The target is a DUF2188 domain-containing protein from Azospirillum sp. TSO22-1, possibly a single domain of it.

Target sequence: MRPVGLPGGDKDGSLRTELAFFVVERSGGWLVRADGFVYGPYASFILALHGAVHEAQAAGDCGFASLVLVQSSGGQPYEAAWTYGRDPYPFADAP

Starting nanobody (VHH), numbered sequentially along the chain: QVQLVESGGGLVQPGRSLRLSCAASGYTIILLKLAWYRQAPGKQRELVASISSSGRTDYADSVKGRFTISRDNGKNTVYLQMNSLKPEDTAVYYCNVLWTDYWGQGTQVTVSS

Predicted complex (target, then binder):
Amino acid sequence: MRPVGLPGGDKDGSLRTELAFFVVERSGGWLVRADGFVYGPYASFILALHGAVHEAQAAGDCGFASLVLVQSSGGQPYEAAWTYGRDPYPFADAP
Amino acid sequence: QVQLVESGGGLVQPGRSLRLSCAASGYTIILLKLAWYRQAPGKQRELVASISSSGRTDYADSVKGRFTISRDNGKNTVYLQMNSLKPEDTAVYYCNVLWTDYWGQGTQVTVSS
Repeated sequence: MRPVGLPGGDKDGSLRTELAFFVVERSGGWLVRADGFVYGPYASFILALHGAVHEAQAAGDCGFASLVLVQSSGGQPYEAAWTYGRDPYPFADAP
Repeated sequence: QVQLVESGGGLVQPGRSLRLSCAASGYTIILLKLAWYRQAPGKQRELVASISSSGRTDYADSVKGRFTISRDNGKNTVYLQMNSLKPEDTAVYYCNVLWTDYWGQGTQVTVSS
């Protein structure tokens, strides 16, 4: 992983680049937005959440401070639903 | 498609305890934030307690110290232990997956002499 904008000689891993995956509802469906990418549409919140957590886990494994934020309707504040290294990844014990 | 089924409601005297269960099916609750809401007749549905995927809990002020929300991911179930019940706790209690319209059918809790 080559983090953009991080100085090479600064600090330990505490200077990880944050990468947020936003789970948002659009008309009749769900999207995940991250770093200019858009995933979906998903037929349900649960599918979108699963997809976002999957991508956030992969990003965290590559060195990002990744998290999943949820907004269930336009104009509502985002709420943290999952944070890499803090919340369980449901397939952590899979081969 | 998550289906939620609440159980454990009933008629009890003030000061007694009940334990509500919310059994989920159709999808695992491991990633989900779940909540108990309640609705008394003529009142708006109100949040009672919530529990995150990692087990972090939050409670309405009116139930703090008396109610405990918990989860058992292996049984795909969320619980609400209700102690020191008061007549004002009388309501239909609903289980919900937060940020969704997935709700159970509700279970009636009546606290009355």

All structures and effects on binding were predicted from computed complexes and their interface scores, and none was measured.

The first variant carried Y27N in the nanobody's CDR1 and scored below the starting design. The mutation exchanged a large aromatic ring for a small polar amide. Neither sequence could be placed reliably on the target, so no contact explained the difference, and the starting design remained the parent sequence.

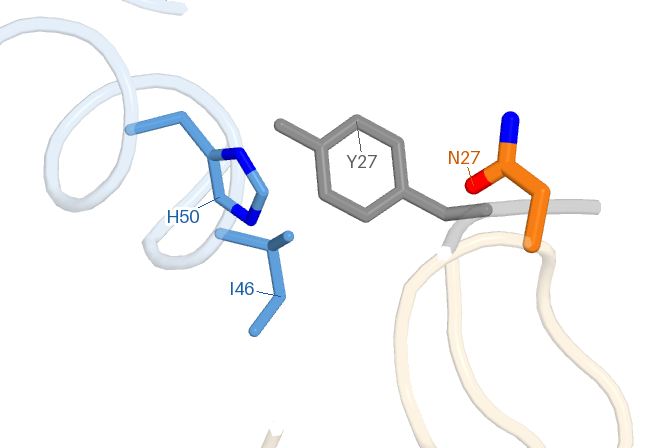
Y27N near target Ile46 and His50, with the old side chain in gray, the new one in orange and target residues in blue. These views use one predicted model apiece and draw its polar contacts as dashes; only those that persist from model to model count as bonds in the text.

Combining L32F in CDR1 with S54Y in CDR2 was predicted to diminish binding. Both mutations introduced aromatic rings, which offer more surface for packing but also need more room. The binding mode stayed uncertain, and the decline could not be assigned to either site.

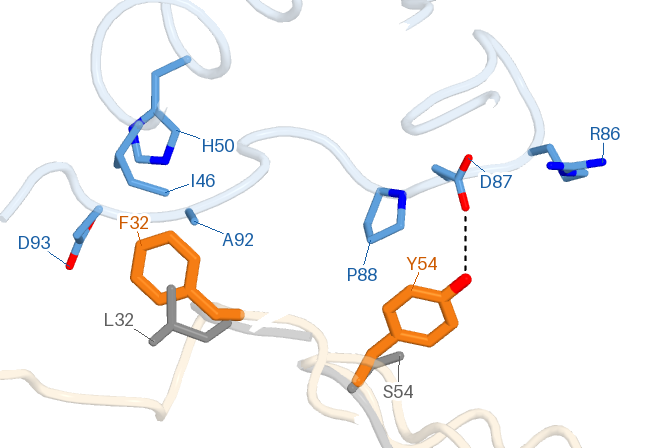
L32F and S54Y, with the parent overlaid on the variant's pose, beside target Ile46, His50, Arg86, Asp87 and Pro88.

A variant with Y27F and L31F, both in CDR1, came out behind in the prediction. It lacked the hydroxyl of binder Tyr27 and had a rigid ring in place of the branched chain of Leu31. No dependable complex emerged to show which change mattered.

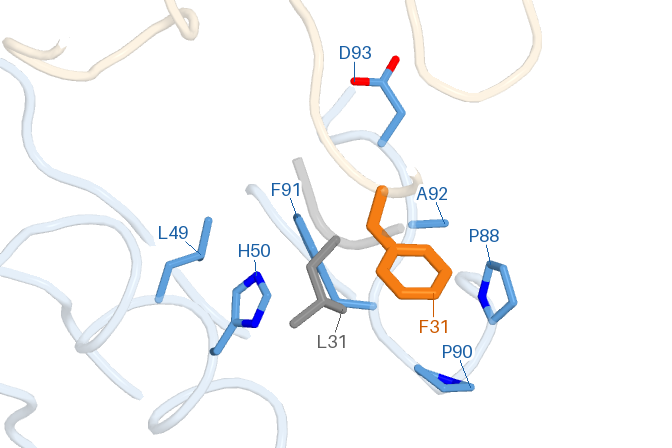
L31F among target Leu49, His50, Pro88, Pro90 and Phe91.

With K33N in CDR1 and W99N in CDR3, the nanobody was less likely to bind, by the model. A positive charge and a broad indole ring each gave way to a short amide. Losing hydrophobic surface may have been costly, but the pose was too uncertain to tell.

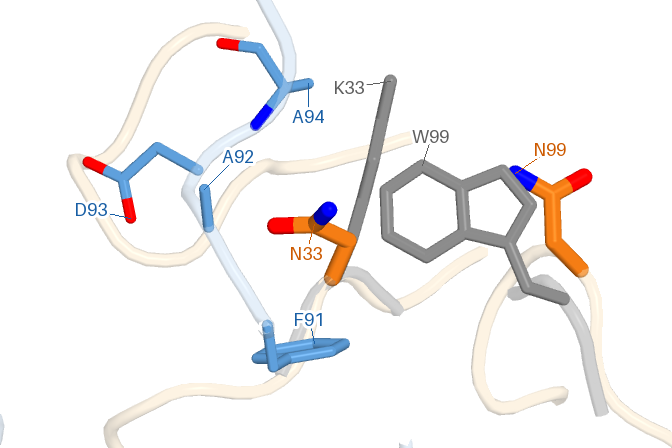
K33N and W99N, with the parent overlaid on the variant's pose, near target Phe91, Ala92, Asp93 and Ala94.

The CDR2 mutations S53R and S54K together scored below the parent sequence. They replaced adjacent small serines with long, positively charged side chains. Such residues can pair with acidic groups on a target, but here they produced no well-defined interface.

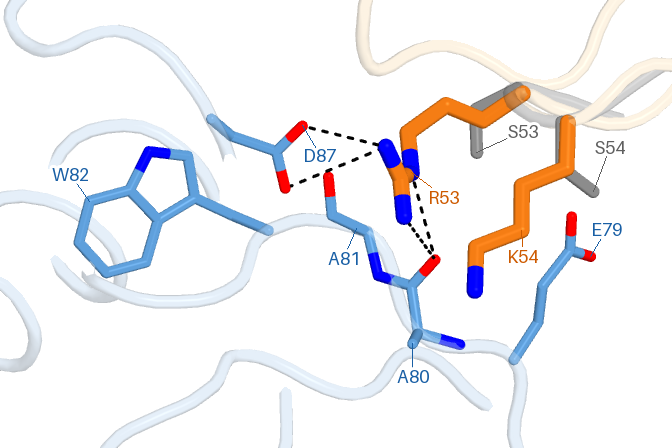
S53R and S54K, with the parent overlaid on the variant's pose, near target Glu79, Trp82 and Asp87.

Pairing K33T in CDR1 with Y102F in CDR3 was predicted to diminish binding. The former shortened the side chain and removed its charge, while the latter kept the ring and dropped its hydroxyl. The nanobody's placement remained unresolved, leaving the cause open.

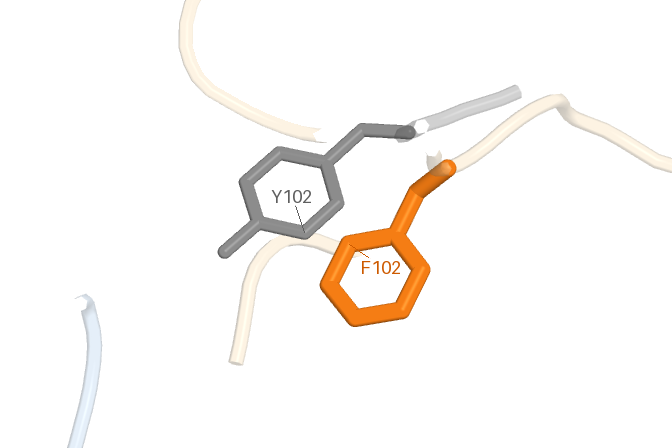
Y102F, with the parent overlaid on the variant's pose and no target residue close enough to be drawn.

Next came Y27I with L31Y, a variant that fell behind the parent sequence in the prediction. In effect, the aromatic ring moved from binder position 27 to position 31, with an aliphatic side chain left in its place. The model found no convincing pose for this arrangement of CDR1.

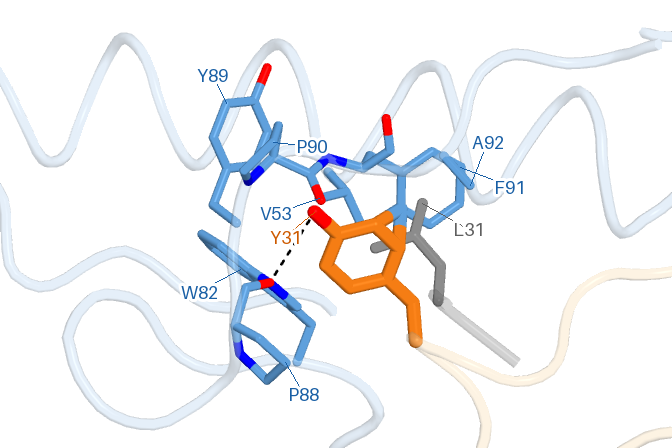
L31Y among target Val53, Trp82, Pro88, Pro90 and Phe91.

Y27L combined with W99N made the nanobody less likely to bind, by the model. Aromatic rings were removed from both CDR1 and CDR3. W99N had now appeared in two lower-scoring variants, but never alone or in a reliable complex, so its own effect was unknown.

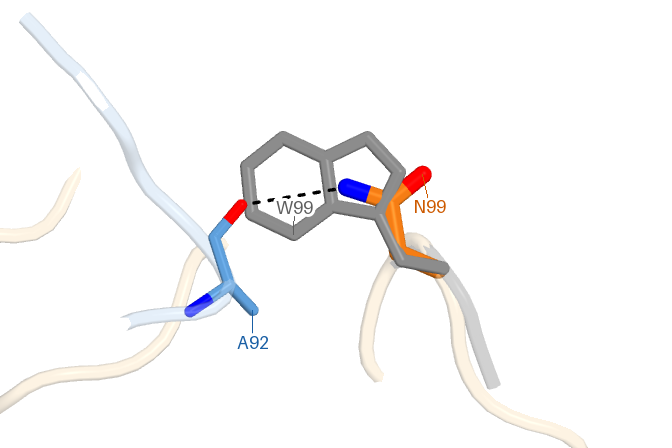
W99N, with the parent overlaid on the variant's pose, near target Ala92.

The variant bearing K33E and T100Y scored below the parent sequence. It reversed a charge in CDR1 and added a bulky ring to CDR3. There were again no trustworthy contacts to interpret, and the starting design was kept.

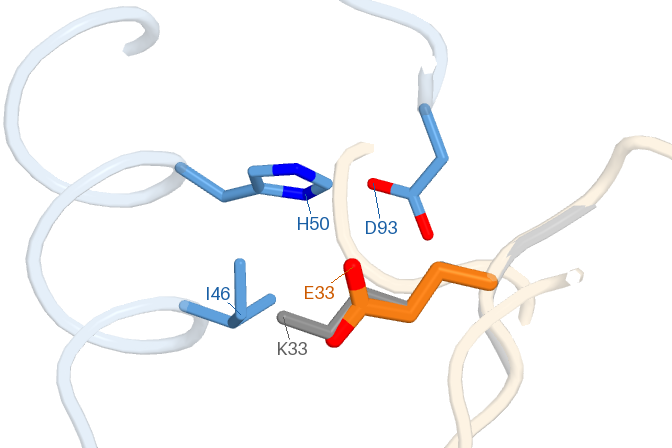
K33E, with the parent overlaid on the variant's pose, near target Ile46, His50 and Asp93.

Y27N together with L98K in CDR3 came out ahead in the prediction. The nanobody now adopted a credible pose, in which its Asn27 rested against Ile46 on a target helix, while its Lys98 made no consistent contact with the target. Because Y27N alone had scored below the same parent, the gain appeared to depend on L98K. The contacts did not explain why, although an indirect effect on the shape of CDR3 was possible. This variant became the parent sequence.

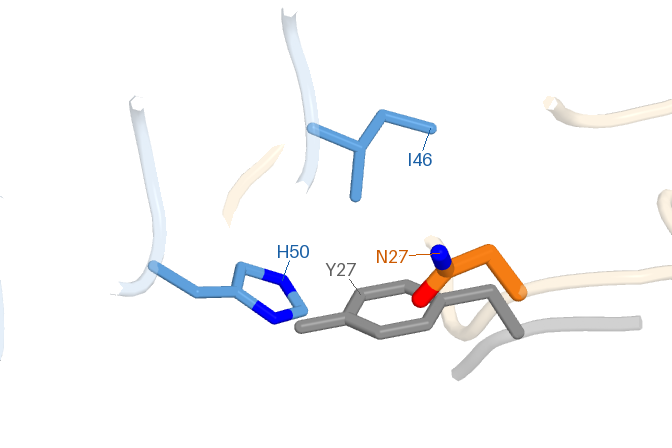
Y27N beside target Ile46 and His50.

Introducing K33R and Y102H was predicted to diminish binding sharply. In the parent sequence, binder Lys33 formed a salt bridge with target Glu79, and binder Tyr102 lay against target Ile46. The variant lost the defined pose. Arginine keeps the charge of lysine but changes its reach and shape, and histidine is smaller and more polar than tyrosine, so either mutation could have disturbed the fit.

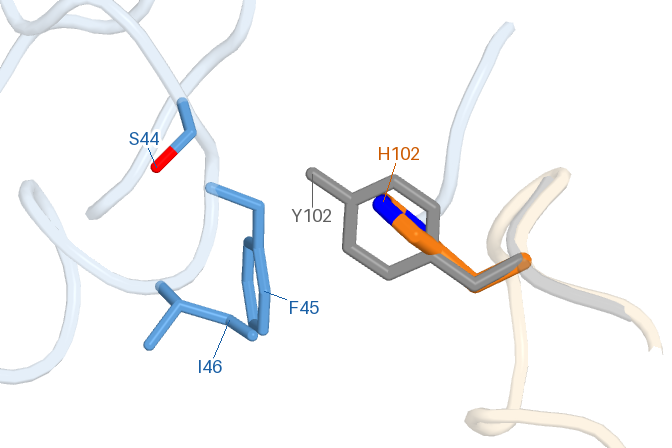
Y102H, with the variant overlaid on the parent's pose, near target Ser44, Phe45 and Ile46.

L31F on its own scored far below the parent sequence. Binder Leu31 had nestled among target His50, Val53, Pro90 and Phe91, a largely nonpolar site formed by a helix and a loop. With phenylalanine there, the model no longer settled on a pose. As both side chains are hydrophobic, the result suggested a limit on size or shape at this site.

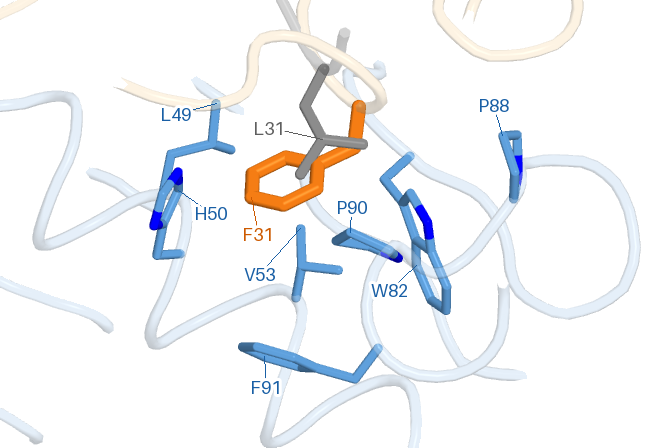
L31F surrounded by target Leu49, His50, Val53, Trp82, Pro90 and Phe91.

The combination of L31I in CDR1 and R56S in CDR2 was predicted to boost binding. Binder Ile31 kept the contacts that leucine had made with target His50, Val53 and Phe91, and reached Leu49 in place of Pro90. Binder Arg56 had formed a salt bridge with target Asp87 but also sat close to the positive charge of target Arg86, whereas Ser56 made no lasting contact.

New interactions appeared along the same target loop: binder Ile30 met Pro88, binder Ser53 hydrogen-bonded to Asp87, and binder Ser54 lay against Arg86. Relieving the charge repulsion may have let CDR2 settle more closely, and isoleucine may have fitted its site better, but the two effects were not separated. Both mutations were carried into the new parent sequence.

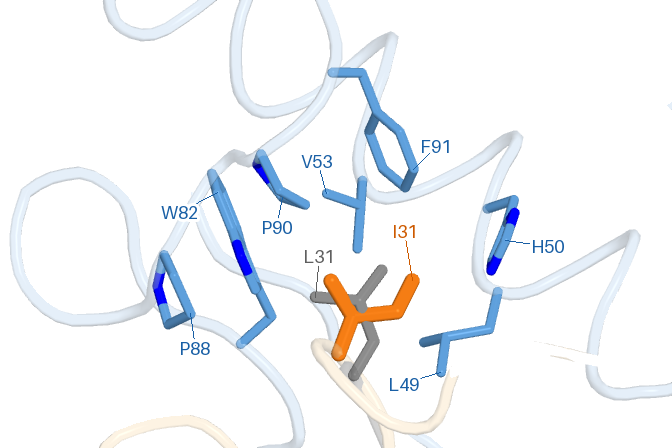
L31I with target Leu49, His50, Val53, Trp82, Pro90 and Phe91.

A variant with I30V and L32E in CDR1 came out far behind in the prediction. Binder Ile30 had packed against target Pro88 and Pro90, and binder Leu32 against target Ile46, but no reliable pose survived the mutations. Valine offers less surface to the proline rings, and glutamate would put a charge beside a hydrophobic side chain. Either could have contributed.

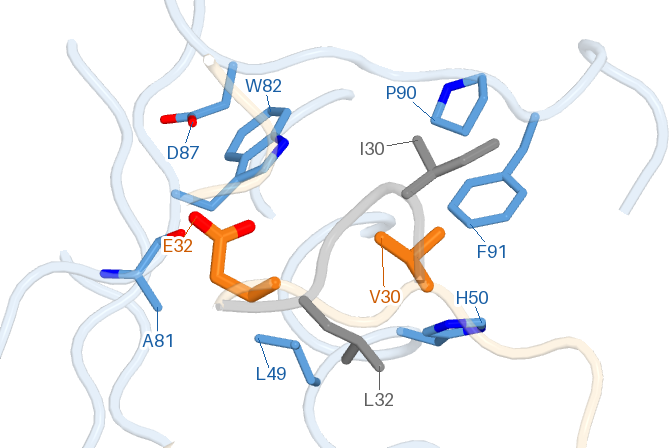
I30V and L32E, with the variant overlaid on the parent's pose, near target Leu49, His50, Trp82, Pro90 and Phe91.

With S53T and S54L in CDR2, binding was much less likely, by the model. Binder Ser53 had hydrogen-bonded to target Asp87, while binder Ser54 lay against Arg86 and Asp87 and made a backbone hydrogen bond to the latter. The variant's placement was uncertain. Threonine retains a hydroxyl and leucine retains the backbone groups, so added bulk at a close polar contact was a plausible cause, though neither mutation was tested alone.

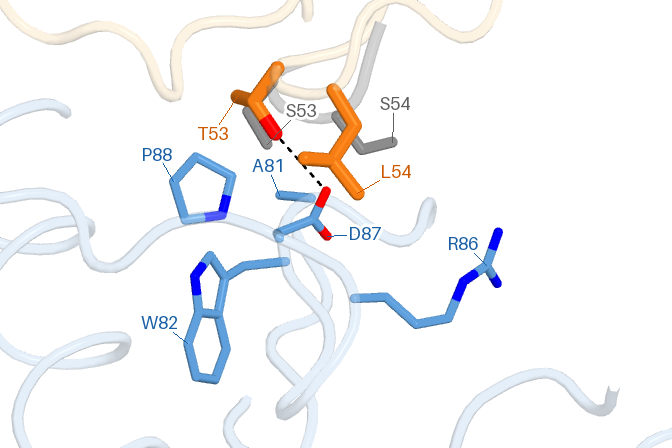
S53T and S54L near target Trp82, Arg86, Asp87 and Pro88.

I31K in CDR1 and S53D in CDR2 jointly scored far below the parent sequence. Lysine brought a charge to the position where binder Ile31 had packed among target Leu49, His50, Val53 and Phe91. Aspartate replaced the serine that had hydrogen-bonded to target Asp87, potentially setting two negative charges side by side. The pose became unreliable, and either mismatch might have been responsible.

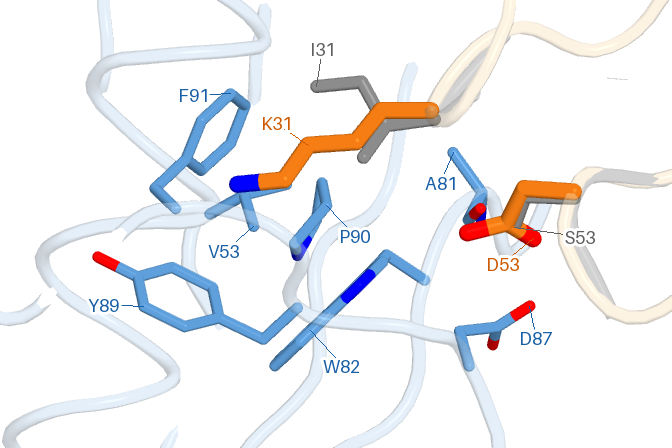
I31K and S53D, with the variant overlaid on the parent's pose, near target Val53, Trp82, Asp87, Pro90 and Phe91.

The single mutation I31H was predicted to diminish binding greatly. The packing of binder Ile31 against target Leu49, His50, Val53 and Phe91 gave way to an ill-defined complex. Histidine is both flat and polar. Taken with L31F, this suggested that the site suits a branched aliphatic side chain better than a ring.

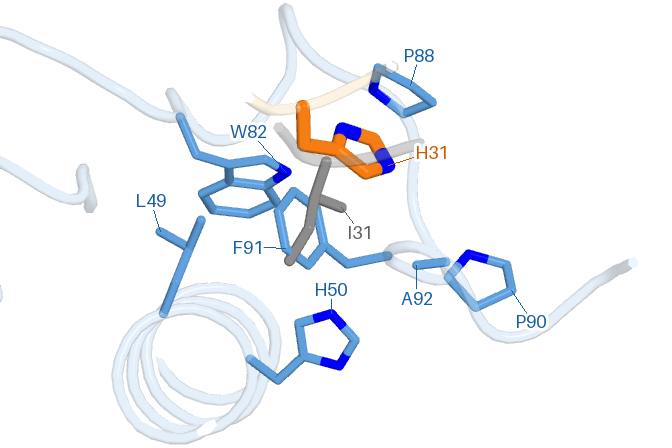
I31H among target Leu49, His50, Trp82, Pro90 and Phe91.

Combining I30L in CDR1 with S53N in CDR2 put the nanobody far behind in the prediction. The parent's contacts at these positions, binder Ile30 with target Pro88 and Pro90 and binder Ser53 with target Asp87, were lost along with a dependable pose. Leucine is still hydrophobic and asparagine can still donate hydrogen bonds, so precise geometry may have mattered at one or both sites.

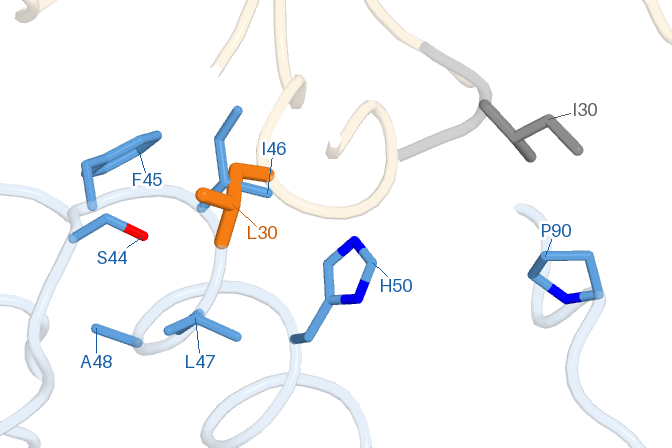
I30L, with the variant overlaid on the parent's pose, near target Phe45, Ile46, His50 and Pro90.

N27Y, which restored the original CDR1 tyrosine, scored far above the parent sequence. Binder Asn27 had only grazed target Ile46 and His50, whereas Tyr27 packed against both and formed a hydrogen bond with His50. The longer aromatic side chain probably covered a stretch of helix that asparagine could scarcely reach. This agreed with the lower score of Y27N alone in the starting design, and the mutation was retained.

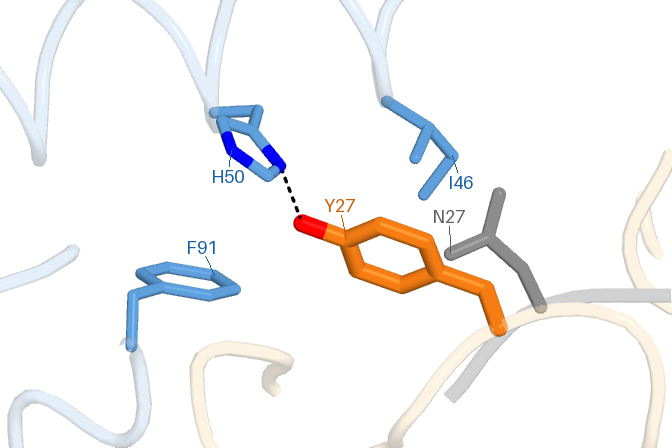
N27Y beside target Ile46, His50 and Phe91.

That variant was the best design overall. It differed from the starting nanobody by L31I, R56S and L98K and came out far ahead of it in the prediction, with an interface modelled at moderate confidence.

Final sequence: QVQLVESGGGLVQPGRSLRLSCAASGYTIIILKLAWYRQAPGKQRELVASISSSGSTDYADSVKGRFTISRDNGKNTVYLQMNSLKPEDTAVYYCNVKWTDYWGQGTQVTVSS

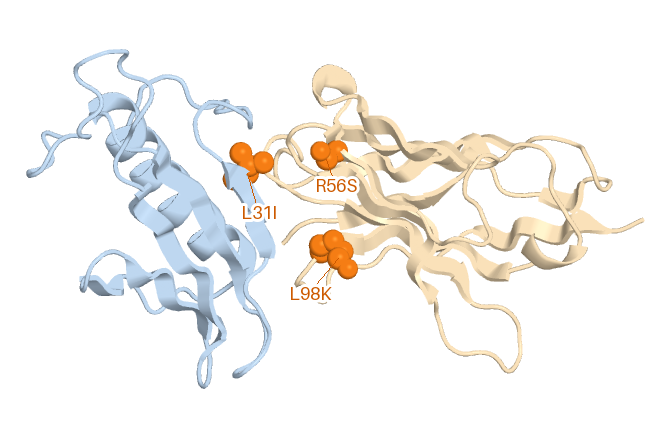
The whole final complex, with the target in pale blue, the binder in pale orange and side chains that differ from the start as orange spheres.

For this target, the predictions favored mostly hydrophobic packing with a few well-placed hydrogen bonds. Target Ile46 was covered by binder Val2 from the framework, together with Tyr27, Leu32 and Tyr102, and tyrosine at position 27 also hydrogen-bonded to target His50. Position 31 called for a branched aliphatic residue, with the final isoleucine lying among target Leu49, Val53, Trp82, Pro90 and Phe91, while binder Ile30 covered target Pro88 and Pro90. In CDR3, the broad ring of Trp99 spanned target Phe45, Val70, Ser72, Glu79 and Ala81, and Thr100 also met Phe45, although neither position was varied alone.

At the target's Arg86–Asp87 loop, the model favored small serines at binder positions 53 and 54, which hydrogen-bonded to Asp87 through a side chain and the backbone, respectively. Ser56 and Lys98 belonged to the preferred design without steady target contacts of their own. The clearest changes to avoid, by the model, were a ring at position 31 and the shortening of Tyr27 to asparagine. Paired mutations argued more tentatively against charges at positions 31 and 32, larger or charged residues at 53 and 54, reshaping Ile30, and an arginine at 56 beside target Arg86.